Student: This acyl carrier protein from Acidimicrobiales poses a chemical problem: the site mixes oily side chains with aspartates and glutamates. How does a minibinder cover such a surface, when charged groups are costly to take out of water?

The target sequence is: MSDDTFAWVRAQLAGVLGLPEDDIARGSRLADDLDADSIDLIEVVNKAEVAFGIEIPEDDLYDIESVDEFVQLVDARRTDA

The starting binder is: SAEAAAEELEAIAEYAEENPGSEEAQFGFWRYLRWLQKNFEVDEEVEERIEDMFRRIRRRMREERRRRRQ

Structure prediction before any mutation:
């Protein structure tokens, strides 16, 4: 369920970025709002791949700009697995 | 071997640290990391080394970003 995936991604982003979870919303812009670099996104994606047993294509990561898009990317792979 | 692969990953992480403005370096690190995770059993010690690699790369990227914003 996307709410479950969102909660997980938010927790990981909070830990990786050193931000309170409350600062992270579905509409947050990864770079502009959260100051995330590509390495931060890579770290969360790697955690997701391990935790959920999925593989996320590198090309898909280039296209995401918001937390919601990141959540959808992870959730789509969880559904396709 | 898993130990030899972890040593190589450390070298790649150092390269990414030295090149914080290079997304190619970071994706290269991720590419090797994924290969290692698929081909070897990763124990807790190696997992902690990987987390440290991420922390070091992230620190250098943030330092570079702040420097460029002055």
């Amino acid at each position: 369920m996307s709410d479950d995936t969102f909660a997980w991604v938010r927790a990981q982003l909070a830990g990786v970025l050193g931000l309170p979870e409350d600062d992270i919303a579905r509409g947050s812009r990864l770079a502009d709002d959260l100051d995330a670099d590509s390495i931060d996104l890579i770290e969360v994606v790697n955690k997701a791949e391990v935790a959920f047993g999925i593989e996320i294509p590198e090309d898909d990561l280039y296209d995401i700009e918001s937390v919601d898009e990141f959540v959808q990317l992870v959730d789509a792979r969880r559904t396709d697995a | 071997s898993a130990e030899a692969a972890a040593e190589e990953l450390e070298a790649i992480a150092e390269y990414a640290e030295e090149n914080p403005g290079s997304e190619e370096a970071q994706f290269g690190f991720w590419r090797y990391l994924r290969w290692l995770q698929k081909n070897f059993e990763v124990d807790e010690e190696v997992e902690e080394r990987i987390e440290d690699m991420f922390r070091r790369i992230r620190r250098r990227m943030r330092e570079e970003r702040r420097r460029r914003r002055q």

Tutor: Every structure here is computed, and every binding outcome is inferred from those models without any measurement. The binder faces the site with its second and third helices. Each round edits the baseline, meaning the best design so far. Residues belong to the binder unless we call them the target's.

Student: Round one makes F54->R and R69->K. F54 rests on target I39, I42 and E43, and R69 forms a salt bridge with target D35. Is the variant better, worse or the same?

Tutor: Far worse, by prediction, with no reliable bound arrangement. Putting a charge against two isoleucines is plausibly costly, though the edits aren't separated.

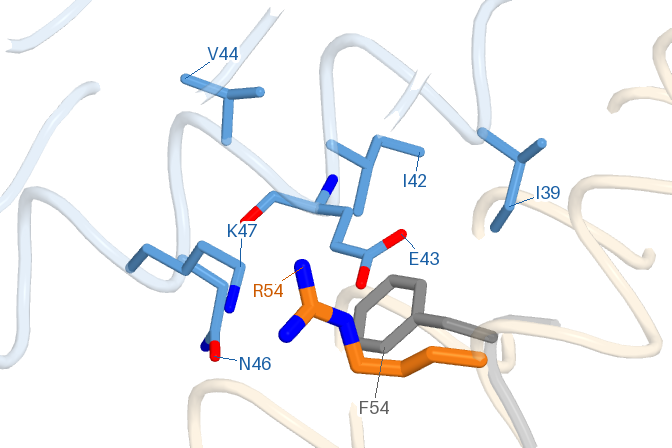
F54->R is overlaid on the baseline pose near target I39, I42 and E43, with the old side chain gray, the new one orange and target residues blue. Dashes in these pictures mark polar contacts in a single prediction; the discussion ignores those that don't recur across predictions.

Student: What's the binding outcome of Q26->V with F54->Q? Q26 hydrogen-bonds to target S38, and F54 covers the target's isoleucine pair.

Tutor: A large predicted reduction. V26 meets target I39, but Q54 keeps only target E43. A polar amide probably replaces the ring's oily surface poorly.

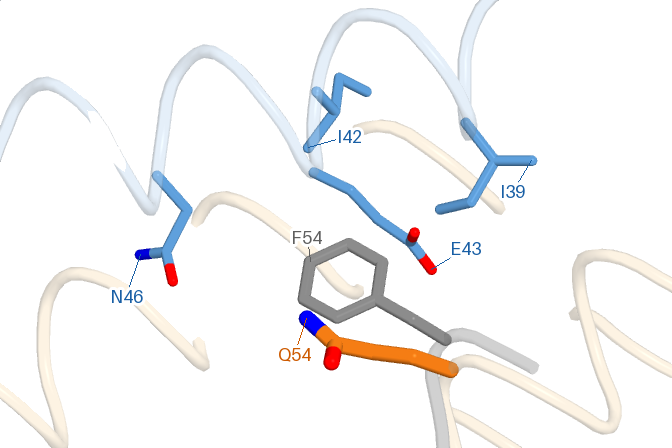
F54->Q is shown with target I39, I42 and E43.

Student: Suppose R34->K and E64->Y are present. R34 pairs with target E49 and E55 and hydrogen-bonds to the target's I56 backbone, while E64 has no steady contact. Is this a poorer binder?

Tutor: No, it is predicted to be about as good. K34 keeps all three interactions, suggesting that either positive side chain serves. Y64 stays unengaged.

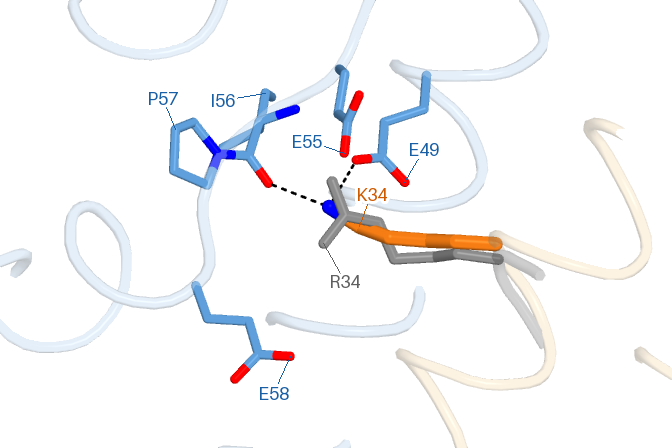
R34->K appears beside target E49, E55 and I56.

Student: Could Q26->M and F54->G cost some grip? They replace the partners of target S38 and of target I39, I42 and E43, respectively.

Tutor: Yes, the modelled grip loosens greatly, and no dependable pose emerges. Glycine offers no side chain and tends to destabilize helices; either could matter, as could M26.

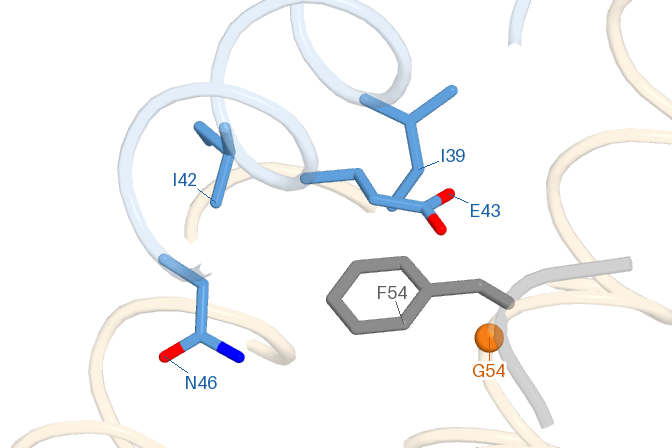
F54->G is shown near target I39, I42 and E43.

Student: E23 only grazes target S38 and Y62, while R34 bridges target E49 and E55. How does E23->N with R34->Y compare with the baseline?

Tutor: It is predicted to be far worse. N23 brushes target S38, and Y34 lies against target E49 without the salt bridges or backbone bond. Losing a positive charge among acids is a likely cause.

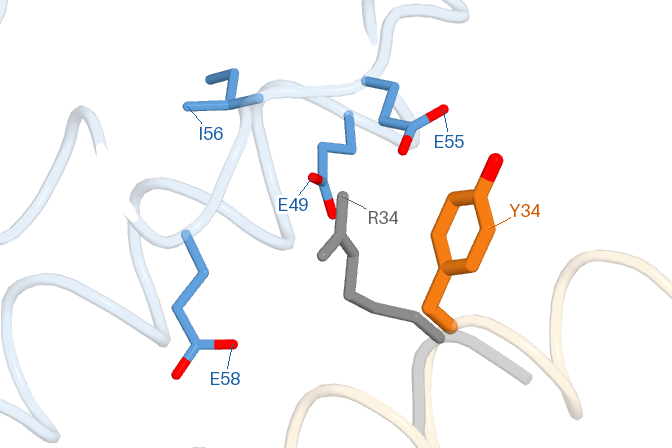
R34->Y is drawn with target E49, E55 and I56.

Student: What comes of R31->H and R65->K? R31 pairs with target E58; R65 touches target D35 and pairs with target D37.

Tutor: No meaningful shift in predicted binding. H31 has no lasting contact, and R69 loses its bridge, but K65 pairs with both target D35 and D37. Gains and losses may cancel.

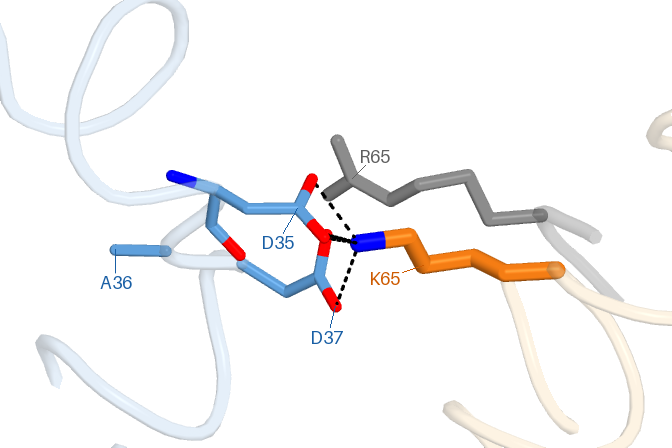
R65->K is shown beside target D35, A36 and D37.

Student: Suppose we have R34->K, at the contact with target E49 and E55, plus M61->R, where methionine rests on target D37 and I39. Does binding suffer?

Tutor: No, it is expected to stay about level. K34 lacks the bridge to target E55, while R61 keeps methionine's contacts and adds a bridge to target D37, perhaps compensating.

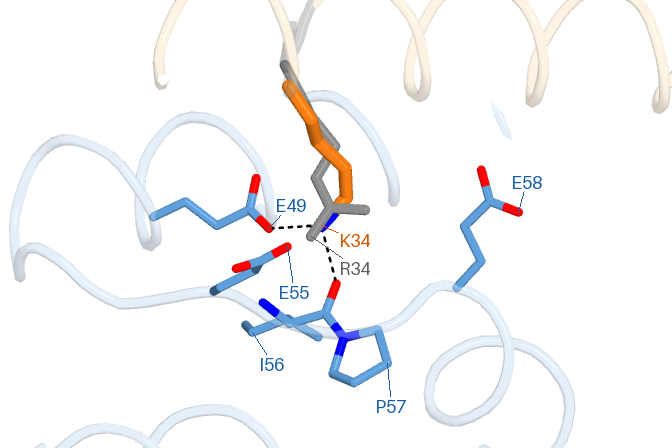
R34->K is pictured among target E49, E55 and I56.

Student: K38 pairs with target E55, and R69 with target D35. Could K38->R and R69->N weaken the hold?

Tutor: No, the computed hold stays much as before. R38 preserves its bridge, while N69 loses contact, so the bridge at the helix's end looks dispensable.

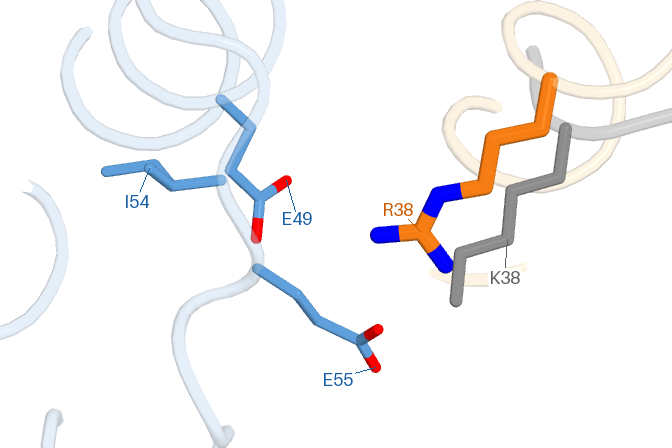
K38->R appears near target E49, I54 and E55.

Student: Is E41->P with M61->V better, worse or the same? E41 sits in a loop without a steady target partner, and M61 lies on target D37 and I39.

Tutor: Better, by prediction, and both edits enter the baseline. V61 keeps those contacts, and P41 makes none. Elsewhere, E23 takes over the hydrogen bond to target S38, Q26 bonds to the target's I39 backbone, and Q37 releases target N46. Proline may stiffen the loop, or the smaller valine may let the helices settle differently; neither is tested alone.

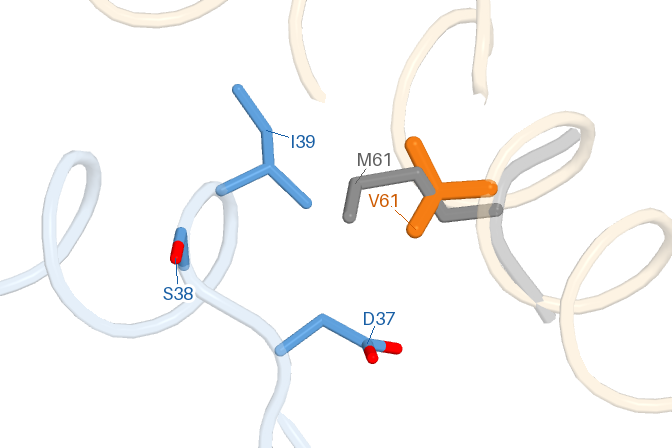
M61->V is shown with target D37, S38 and I39.

Student: What's the outcome of W30->R with R65->K? W30 lies against target I42, V45, E58 and L61, and R65 now bridges target D35 and D37.

Tutor: A predicted improvement, and both edits carry forward. R30 still touches target I42 and L61, adds a bridge to target E49, and takes over R34's bond to the target's I56 backbone. K65 keeps both bridges, and Q37 regains target N46. Arginine plausibly suits this boundary, with its carbon chain on oily residues and its tip on polar ones, but the gain belongs to the pair.

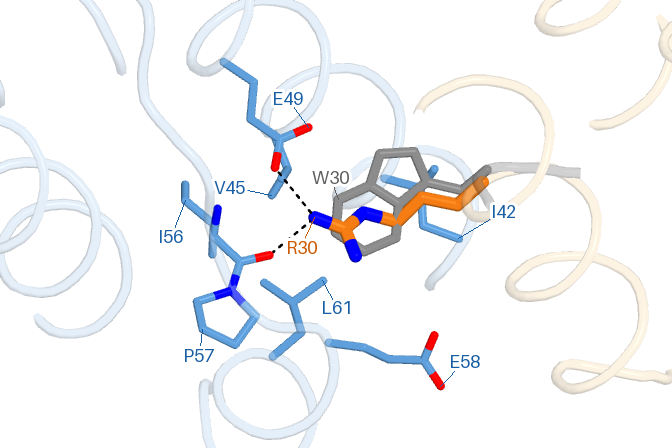
W30->R is drawn among target I42, V45, E49, I56 and L61.

Student: Suppose F27->Y and F54->I are present. F27 nestles against target I42, E58, L61 and Y62, and F54 against target I39, I42 and E43. Is the binder poorer?

Tutor: Yes, much poorer in the prediction, with no trustworthy placement. Tyrosine's hydroxyl may be awkward to bury, and branched isoleucine may not fill a flat ring's space.

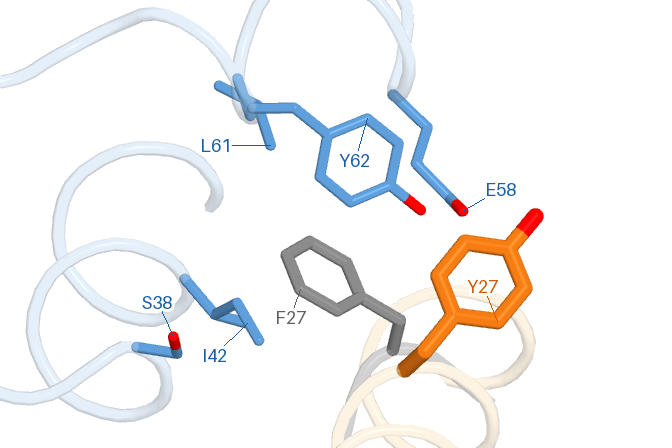
F27->Y is overlaid on the baseline pose beside target I42, E58, L61 and Y62.

Student: Could F54->M and K65->A cost grip? F54 covers target I39 and I42, and K65 bridges target D35 and D37.

Tutor: Yes, the predicted grip falls sharply, and the pose is uncertain. Alanine cannot form salt bridges, and flexible methionine may be an inadequate substitute for the ring despite being oily.

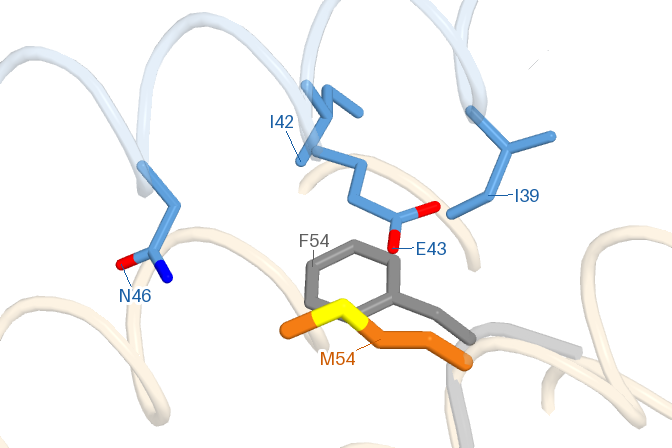
F54->M is overlaid on the baseline pose near target I39, I42 and E43.

Student: R34 now engages only target E49, and R68 has no regular target partner. Where does R34->K with R68->L stand against the baseline?

Tutor: About the same, as modelled. K34 bridges target E49 and E55, and L68 remains uninvolved. Keeping the charge at position 34 again seems sufficient.

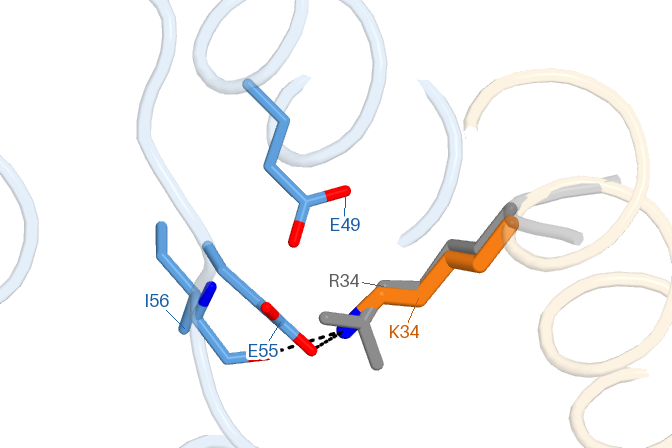
R34->K is shown with target E49, E55 and I56.

Student: What results from G28->A with R34->K? G28 has no stable target contact, while R34 pairs with target E49.

Tutor: No meaningful change is predicted. K34 holds that bridge, and A28 adds no contact, so its extra methyl group appears tolerated.

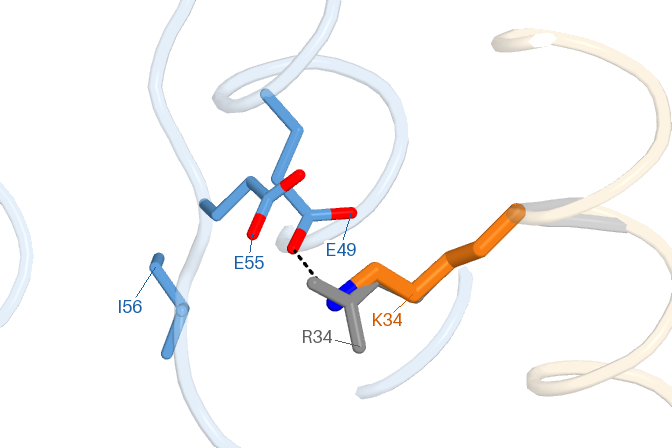
R34->K appears alongside target E49, E55 and I56.

Student: Suppose we take F27->N and L33->F. F27 touches target I42, E58, L61 and Y62, and L33 leans on target N46. Does binding weaken?

Tutor: Yes, greatly, according to the prediction, which yields no convincing complex. Small, polar asparagine probably cannot cover the ring's patch, though crowding by F33 could contribute.

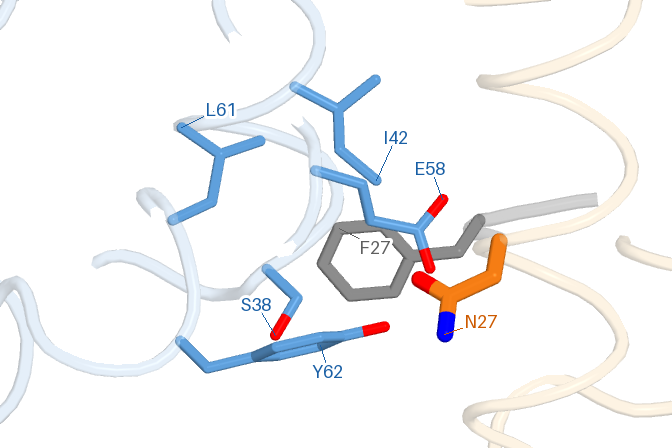
F27->N is overlaid on the baseline pose near target I42, E58, L61 and Y62.

Student: Could R30->Y and R62->K loosen the grip? R30 contacts target I42, E49, I56 and L61, and R62 pairs with target D40.

Tutor: Yes, the computed grip loosens. Y30 lies against target I42 and V45 and hydrogen-bonds to target E49, but lacks the salt bridge, and the backbone bond passes to R34. K62 bridges both target D37 and D40, making the lost charge at position 30 the likelier cause.

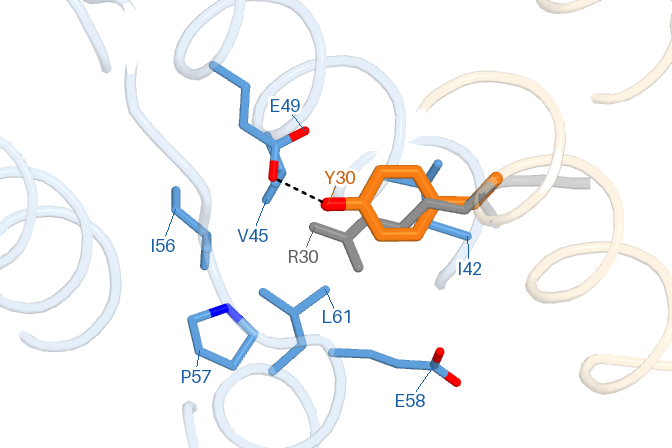
R30->Y is drawn with target I42, V45, E49 and I56.

Student: Is F27->W with K65->E better, worse or the same? F27 occupies the patch around target I42 and L61, and K65 pairs with target D35 and D37.

Tutor: Far worse in the model. W27 keeps the old contacts and reaches target S38, but R30 loses target L61. E65 puts a negative charge near target D37. Repulsion is a likely factor, and the larger ring may also disturb the fit.

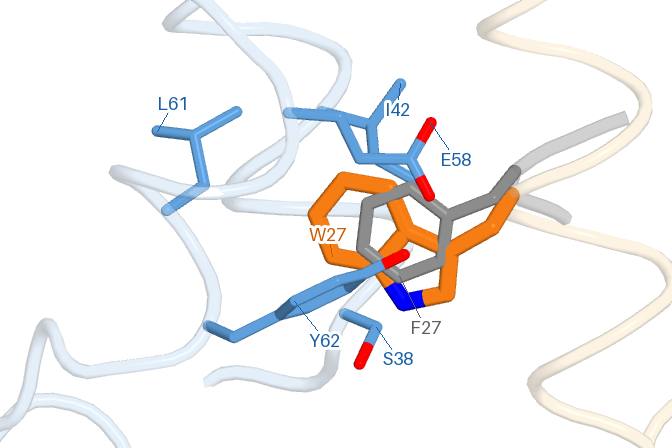
F27->W is shown among target S38, I42, E58, L61 and Y62.

Student: What's the effect of F54->R with R62->Y? F54 sits on target I39, I42 and E43, and R62 bridges target D40.

Tutor: A large reduction in predicted binding, with no pose firm enough to interpret. Charge again replaces an oily ring, and tyrosine cannot keep the salt bridge; both may hurt.

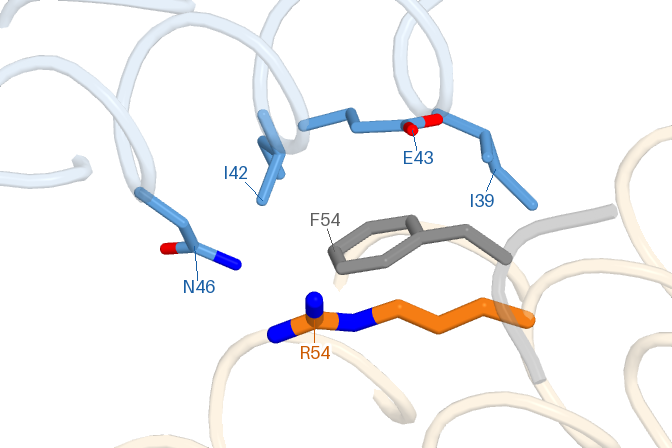
F54->R appears with target I39, I42 and E43.

Student: Suppose E23->D and R31->K are present. E23 touches and hydrogen-bonds to target S38, and R31 pairs with target E58. Is the binder poorer?

Tutor: Yes, it is predicted to be poorer. D23 keeps the hydrogen bond without the packing, and K31 hardly reaches target E58. Both charges are preserved, so shorter reach may matter. However, R31->H also gives up that bridge without a net penalty, so its loss is an incomplete explanation.

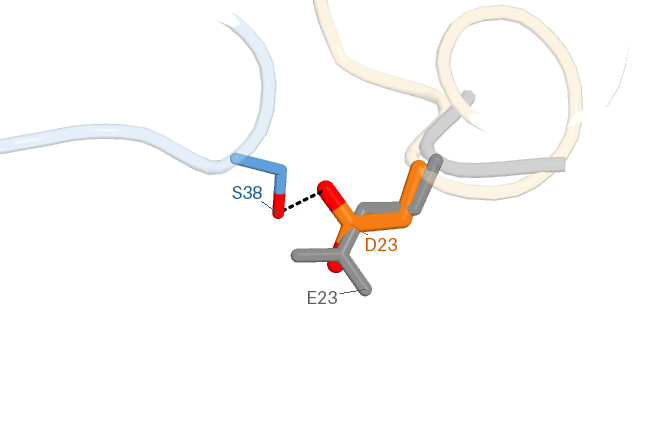
E23->D is shown beside target S38.

Student: Which design comes out best overall?

Tutor: The one carrying W30->R, E41->P, M61->V and R65->K. It is predicted to bind far better than the start, with a confidently modelled interface.

Its sequence is: SAEAAAEELEAIAEYAEENPGSEEAQFGFRRYLRWLQKNFPVDEEVEERIEDMFRRIRRRVREEKRRRRQ

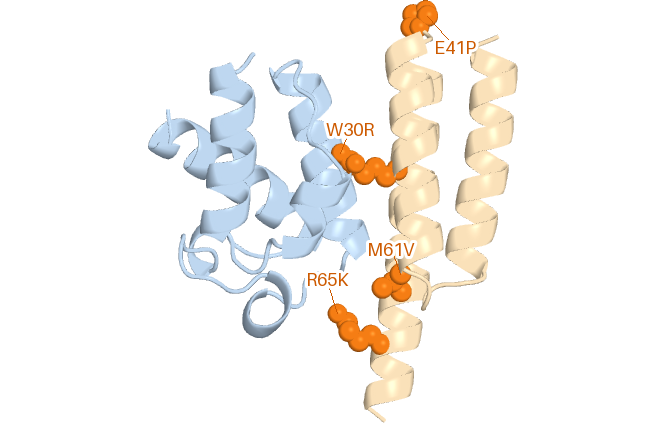
The final complex shows the target in pale blue and the binder in pale orange, with side chains changed from the start as orange spheres.

Student: So what does this target want from a binder?

Tutor: The predictions favor an oily center bordered by positive charge. F27 covers target I42, L61 and Y62, while F54 covers target I39 and I42, with I57 and V61 also meeting target I39. Every variant replacing either phenylalanine fares far worse, although each carries a second edit.

Around that center, they favor arginine at 30, spanning oily residues and target E49, and either arginine or lysine at 34, 38 and 65, facing target E49, E55 and the target's D35 and D37. R31, R58 and R62 meet further target acids, while E23 and Q26 supply hydrogen bonds. P41 and V61 are favored together, and positions 64, 68 and 69 appear more forgiving.

The models argue against replacing the two rings, even with other oily residues, against removing the charge at 30 or 34, and against shortening 23 and 31 together. They also disfavor designs with a neutral or acidic residue at 65, where the target presents two aspartates.